Client: The target is the alpha subunit of phenylalanyl-tRNA synthetase from Flavobacteriaceae. Where does my 67-residue minibinder sit on it?

Target: MKKDIQIPKVEEVYVAVVNEFNKVHQTQDWNAYIINNKDVDLDTVLIVSKGYSESKETPVMRHTLKMLPARSFAKIEFMPDELLALNNEFKITFFEGNTMFDKTYLFRKNTINKNALQTIPLMQERGVLVK

Starting binder: DDEAFREVEKKRGPEARELLEEAHELLKGKSEEEIERFIIVVAEWFGYTDEEIEILWRYYKKVYLGQ

A model of the two together, with the target as the first chain:
């Protein structure tokens, strides 16, 4: 197989784990979001997430979007408290036209917490951001 | 070809075929080069070896691209 050394770098696409109120359960929940801070749409987005530690791994979760509009965001998944104690890895691919991009976003264990809250681009809620 | 793929599926379970089926559905209209890159990247995420990925790609071309 030919090695592809021209994989373009991903800029202005982020993953955030935000803290927000769940009206149904009356709880403050942690939810993962993909954020498209670019001025172009992302096409055919695949997101694969996995939690792990030295001794355990979660099942792999897959999410797809046909398109993520420019300057928008979408929820990936709810993150129960037990995931916060794990490393949480989000691997993302998407296309811009005929160009494929991919990037891995890592939230190290215990770094998702209320003391780490910051402003999140394009969102009202605060969270933990990985660029 | 078919036999090599079945050995990979035996080792990895039905997810090998599911990966190829997902690629086929998601990547309609993409070039062969784009599809190959997708399969390589995604299979590497799931821990497939280079040999296994070659087998997956050859099978995909035969079954889904008619080659």
């Amino acid at each position: 197989m030919k090695k592809d050394i021209q994989i373009p770098k991903v800029e202005e696409v982020y993953v955030a784990v935000v803290n927000e109120f769940n009206k149904v359960h009356q709880t403050q929940d942690w939810n993962a979001y993909i954020i498209n801070n670019k001025d172009v749409d992302l096409d055919t987005v695949l997101i694969v997430s996995k939690g792990y530690s030295e001794s355990k791994e979660t099942p792999v979760m897959r999410h797809t979007l046909k398109m993520l509009p420019a300057r928008s965001f979408a929820k990936i998944e709810f993150m129960p408290d037990e995931l916060l104690a794990l490393n949480n890895e989000f691997k993302i691919t998407f296309f811009e036209g005929n160009t494929m991009f991919d990037k891995t976003y890592l939230f190290r264990k215990n770094t998702i917490n209320k003391n780490a809250l910051q402003t999140i681009p394009l969102m009202q809620e605060r969270g933990v951001l990985v660029k | 070809d078919d036999e090599a793929f079945r050995e990979v599926e035996k080792k990895r379970g039905p997810e090998a075929r599911e990966l190829l089926e997902e690629a086929h559905e998601l990547l309609k209209g993409k070039s062969e080069e784009e599809i190959e890159r997708f399969i390589i990247v995604v299979a590497e995420w799931f821990g497939y070896t280079d040999e296994e990925i070659e087998i997956l790609w050859r099978y995909y071309k035969k079954v889904y691209l008619g080659q």

Consultant: It lies across several strands and their neighboring loops, where hydrophobic side chains mix with polar and charged ones. All structures and outcomes here are computed, not measured. Each variant is compared with the template, meaning the best design so far.

Client: What do F38→R, W45→H and F46→Y do together?

Consultant: They bring a large predicted loss. In the template, these helix 3 aromatics cover target L46, V48, V60 and their neighbors. The variant has no reliable placement, plausibly because more polar groups suit that greasy surface poorly.

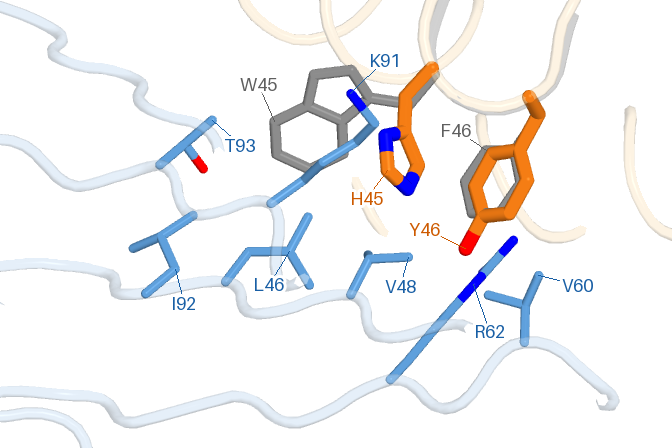
W45→H and F46→Y are overlaid on the template pose near target L46, V48 and V60, with old side chains gray, new ones orange and target residues blue. In every panel, a dashed line is a polar contact in that particular model; only those that persist from model to model count as bonds in the text.

Client: And E34→R, V41→K and W45→F?

Consultant: The predicted effect is strongly negative. Binder E34 ordinarily meets target F95 and N98, V41 meets target M100 and D102, and W45 spans the strands. With two new positive charges and a smaller ring, the pose becomes uncertain.

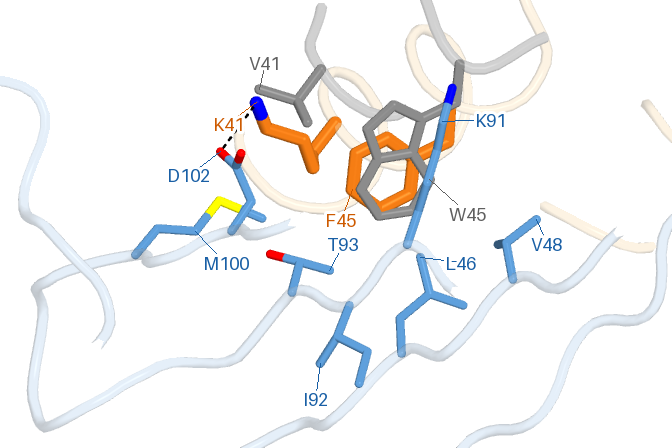
W45→F and V41→K appear beside target V48, T93, M100 and D102.

Client: How about I40→K, W45→N and Y60→F?

Consultant: That is predicted to be very damaging, and no dependable pose emerges. Binder I40 and Y60 have no steady target contacts to lose, so suspicion falls on replacing the broad tryptophan with a small amide.

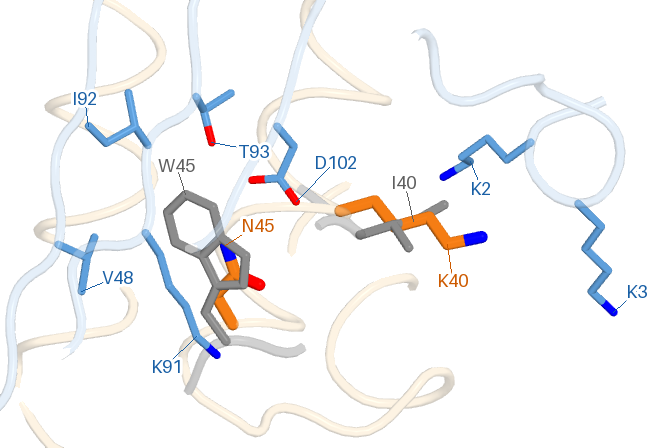
W45→N and I40→K are shown with target K3, V48 and K91.

Client: What about R37→K, V41→F and I53→V?

Consultant: It is computed to be unfavorable, leaving the placement unresolved. Binder R37 only grazes target I7 and M100, and I53 lacks a steady partner. Phenylalanine may crowd valine's spot against target M100 and D102, though it isn't tested alone.

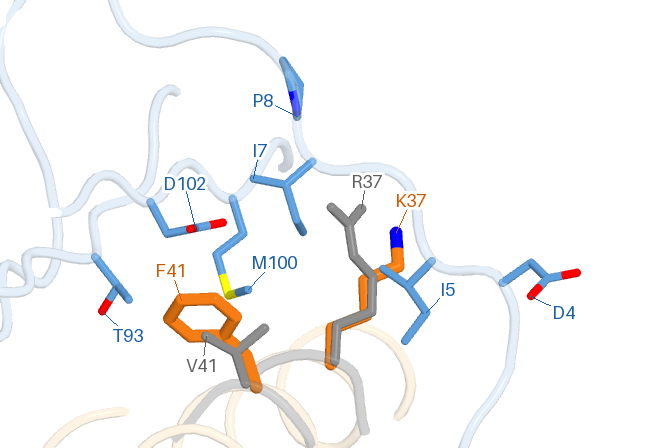
V41→F and R37→K appear near target I7, M100 and D102.

Client: What does E54→L do in helix 4?

Consultant: It is predicted to be tolerated. Leucine rests against target M1, which glutamate only brushes, but the added contact brings no clear benefit and the template stays.

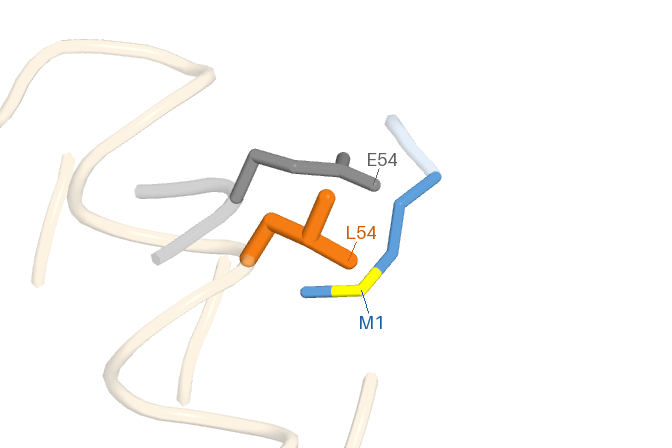
E54→L is shown beside target M1.

Client: And W45→M alone?

Consultant: That gives a predicted loss. Tryptophan reaches target L46, V48, K91, I92 and T93, whereas methionine yields no trustworthy pose. Hydrophobicity alone seems insufficient; the broad, rigid ring probably matters.

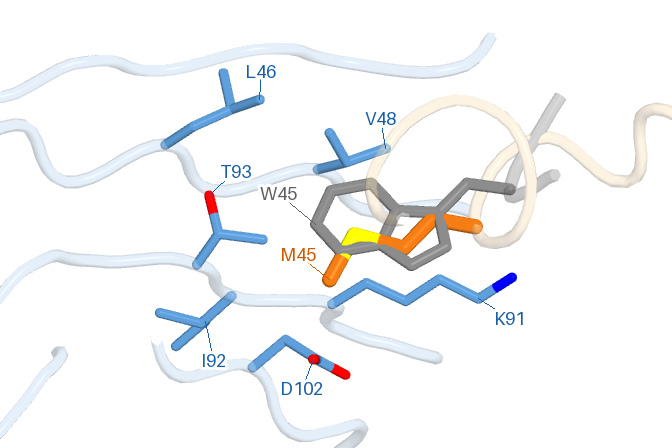
W45→M appears among target L46, V48, K91, I92 and T93.

Client: How do K30→A, R37→Y and V41→Y fare?

Consultant: They are computed to be highly unfavorable, with no settled placement. Alanine cannot keep the salt bridge from binder loop residue K30 to target D43, and two tyrosines may be too bulky near target M100. Their shares can't be separated.

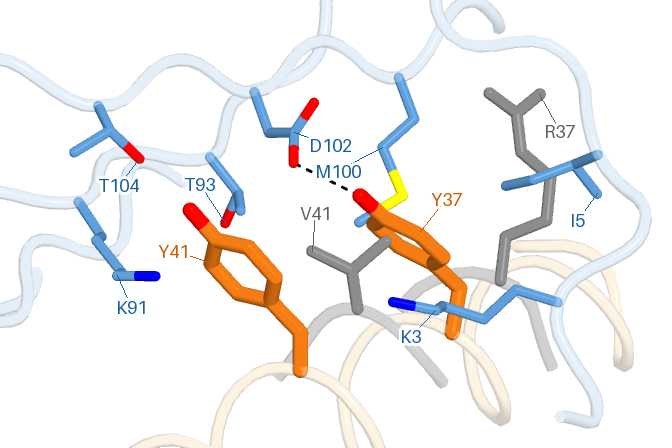
R37→Y and V41→Y are drawn with target I5, M100 and D102.

Client: What about E15→D, E22→Q and E34→Y?

Consultant: The predicted effect is negative. In helix 2, binder D15 takes over the salt bridge to target R62, while Q22 leans on target T64. Binder Y34 keeps contact with target F95 but loses N98. These contacts don't single out a cause.

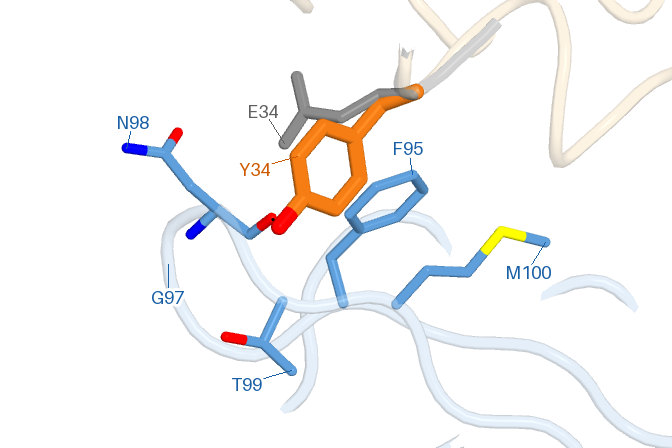
E34→Y is shown by target F95, G97 and N98.

Client: And E34→A?

Consultant: This is a predicted gain, and it becomes the template. Alanine gives up target F95 but still touches N98. Meanwhile, binder S31 gains a backbone hydrogen bond to target N98, and binder F38 reaches target F95. A smaller side chain probably lets helix 3 settle against that loop.

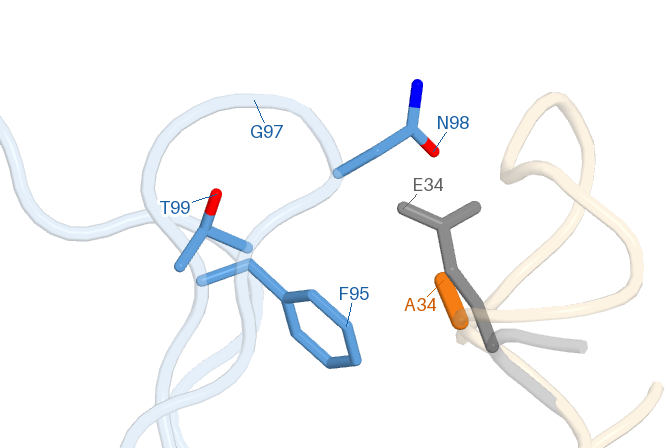
E34→A appears next to target F95 and N98.

Client: What happens with L27→Y in the binder's loop?

Consultant: A large loss is predicted. Leucine touches target T44 and F95, while tyrosine keeps only T44. Despite new contacts elsewhere, the hydrogen bond from binder S31 goes, as does contact between binder V41 and target M100, suggesting that the ring shifts the interface.

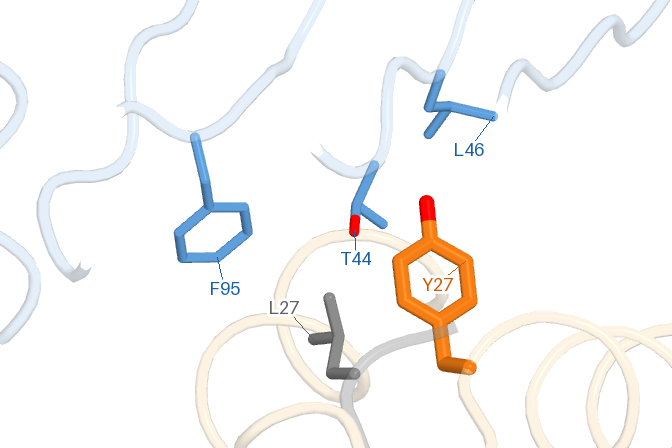
L27→Y is drawn with target T44, L46 and F95.

Client: And W45→E?

Consultant: It is predicted to be severely damaging, leaving no credible pose. Glutamate could in principle pair with target K91, but it removes the ring covering target V48 and I92, where burying a charge is probably costly.

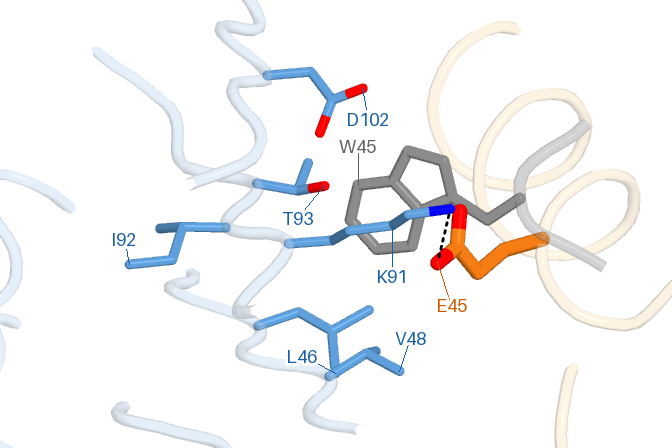
W45→E is shown amid target V48, K91, I92 and T93.

Client: How about L27→F, S31→N and W57→Y?

Consultant: The predicted effect is sharply negative, and the placement becomes doubtful. Binder W57 has no steady partner, but L27 and S31 hold the loop against target T44, F95 and N98. An aromatic at 27 may again fit poorly, though it isn't isolated here.

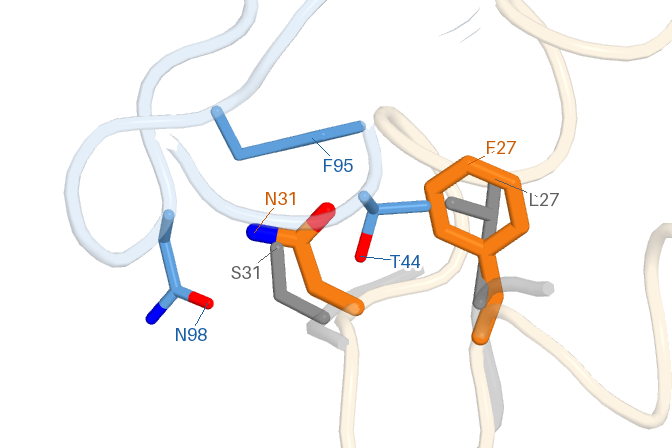
L27→F and S31→N appear with target T44, F95 and N98.

Client: What do E18→S, S31→T and R37→N give?

Consultant: Essentially no predicted change, so the template stays. Binder position 18 lacks a steady contact either way, and T31 preserves the backbone hydrogen bond to target N98. Binder N37 loses arginine's salt bridge to target D4 but still meets M100.

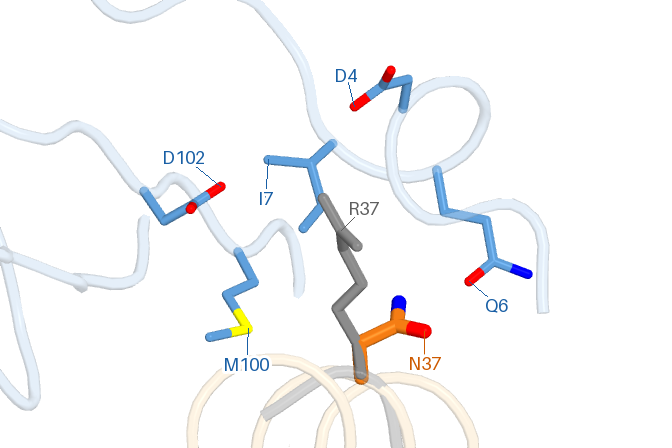
R37→N is shown near target D4 and M100.

Client: And E22→M?

Consultant: It is computed to be favorable and joins E34→A in the template. Glutamate's salt bridge to target R62 gives way to methionine lying against target L46. Exposed salt bridges often contribute little, so extending the hydrophobic contact may be worth more.

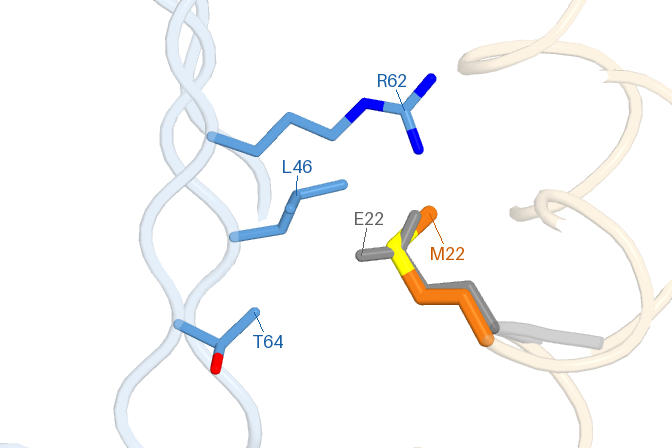
E22→M appears beside target L46, R62 and T64.

Client: What about L27→D?

Consultant: That produces a large predicted loss. Leucine's contact with target F95 vanishes, aspartate finds no lasting partner, and binder K30 loses its hydrogen bond to the backbone of target G97. Together with the aromatic variants, this suggests that position 27 needs both leucine's shape and its hydrophobicity.

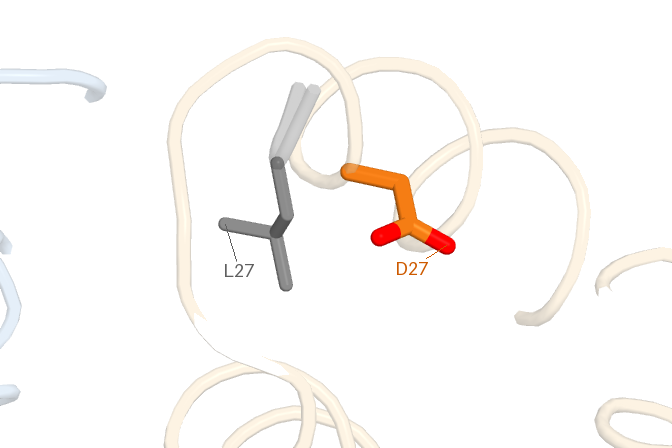
L27→D is shown with the old binder overlaid on the new pose and no target residue close enough to draw.

Client: How does A34→I fare?

Consultant: It is computed to be unfavorable. Isoleucine touches target F95 as well as N98, but binder K30 loses its salt bridge to target D43, and binder S31 its backbone hydrogen bond. The branched side chain may prop the loops apart.

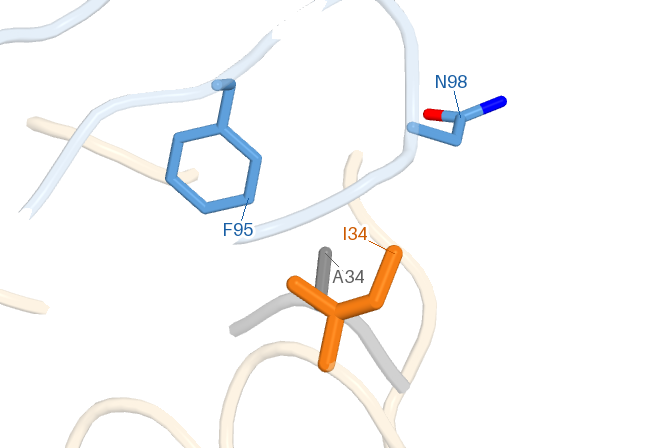
A34→I is drawn against target F95 and N98.

Client: And K30→Y, R37→N and E44→R?

Consultant: The combination is predicted to be advantageous, and all three enter the template. Binder Y30 trades lysine's links to target D43 and G97 for a hydrogen bond to target T44, staying against F95. Binder N37 loosens its contact with target M100 and, like R44, only skims target K3 and I5. Elsewhere, binder I40 reaches target I5, and binder E54 hydrogen-bonds to the backbone of target M1. No single mutation can take the credit.

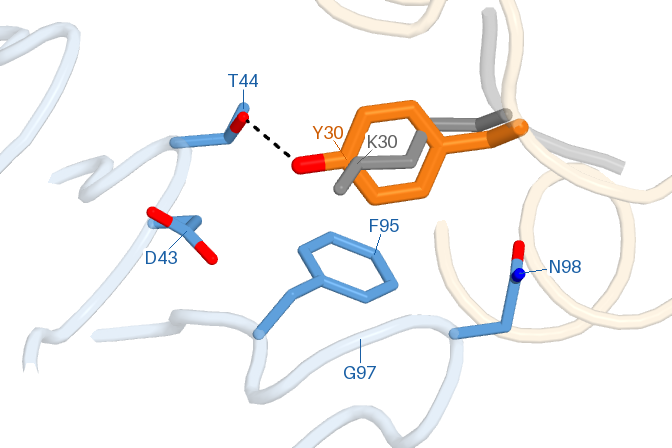
K30→Y appears with target D43, T44, F95 and G97.

Client: What does I40→V do?

Consultant: The predicted effect is neutral. Valine is one carbon smaller yet still touches target M1 and I5, so that carbon seems dispensable. The template keeps isoleucine.

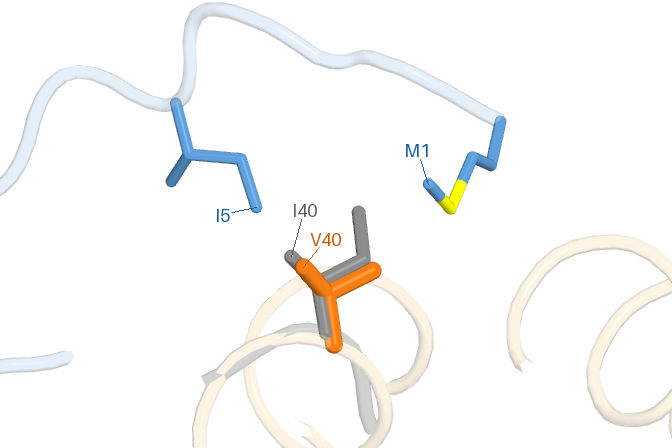
I40→V is shown beside target M1 and I5.

Client: Which design comes out best overall?

Consultant: The one carrying E22→M, K30→Y, E34→A, R37→N and E44→R. It shows a large predicted gain over the start, with a confidently modelled interface.

Final binder: DDEAFREVEKKRGPEARELLEMAHELLKGYSEEAIENFIIVVARWFGYTDEEIEILWRYYKKVYLGQ

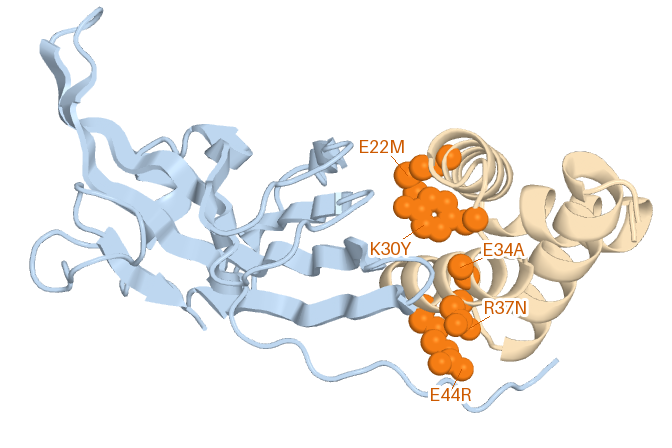
The whole final complex shows the target in pale blue and the binder in pale orange, with side chains that differ from the start as orange spheres.

Client: So what does this target want from a binder?

Consultant: The predictions favor a hydrophobic face over its strands. Binder W45 is central, covering target L46, V48 and K91 through T93. Binder F38, V41 and F46 flank it, though they change only in combinations, so their individual needs are less certain. Methionine at 22 extends that face against target L46.

Around target T44, F95 and N98, the predictions favor leucine at binder position 27, a small residue at 34 and a backbone hydrogen bond from 31, where serine or threonine serves. Tyrosine at 30 is favored in company with N37 and R44. Near the target's N-terminus there is more latitude, with isoleucine or valine at binder position 40 and glutamate or leucine at 54.

They argue against replacing W45, putting an aromatic or acidic residue at 27, adding bulk at 34 and, more tentatively, adding bulk or charge at 41.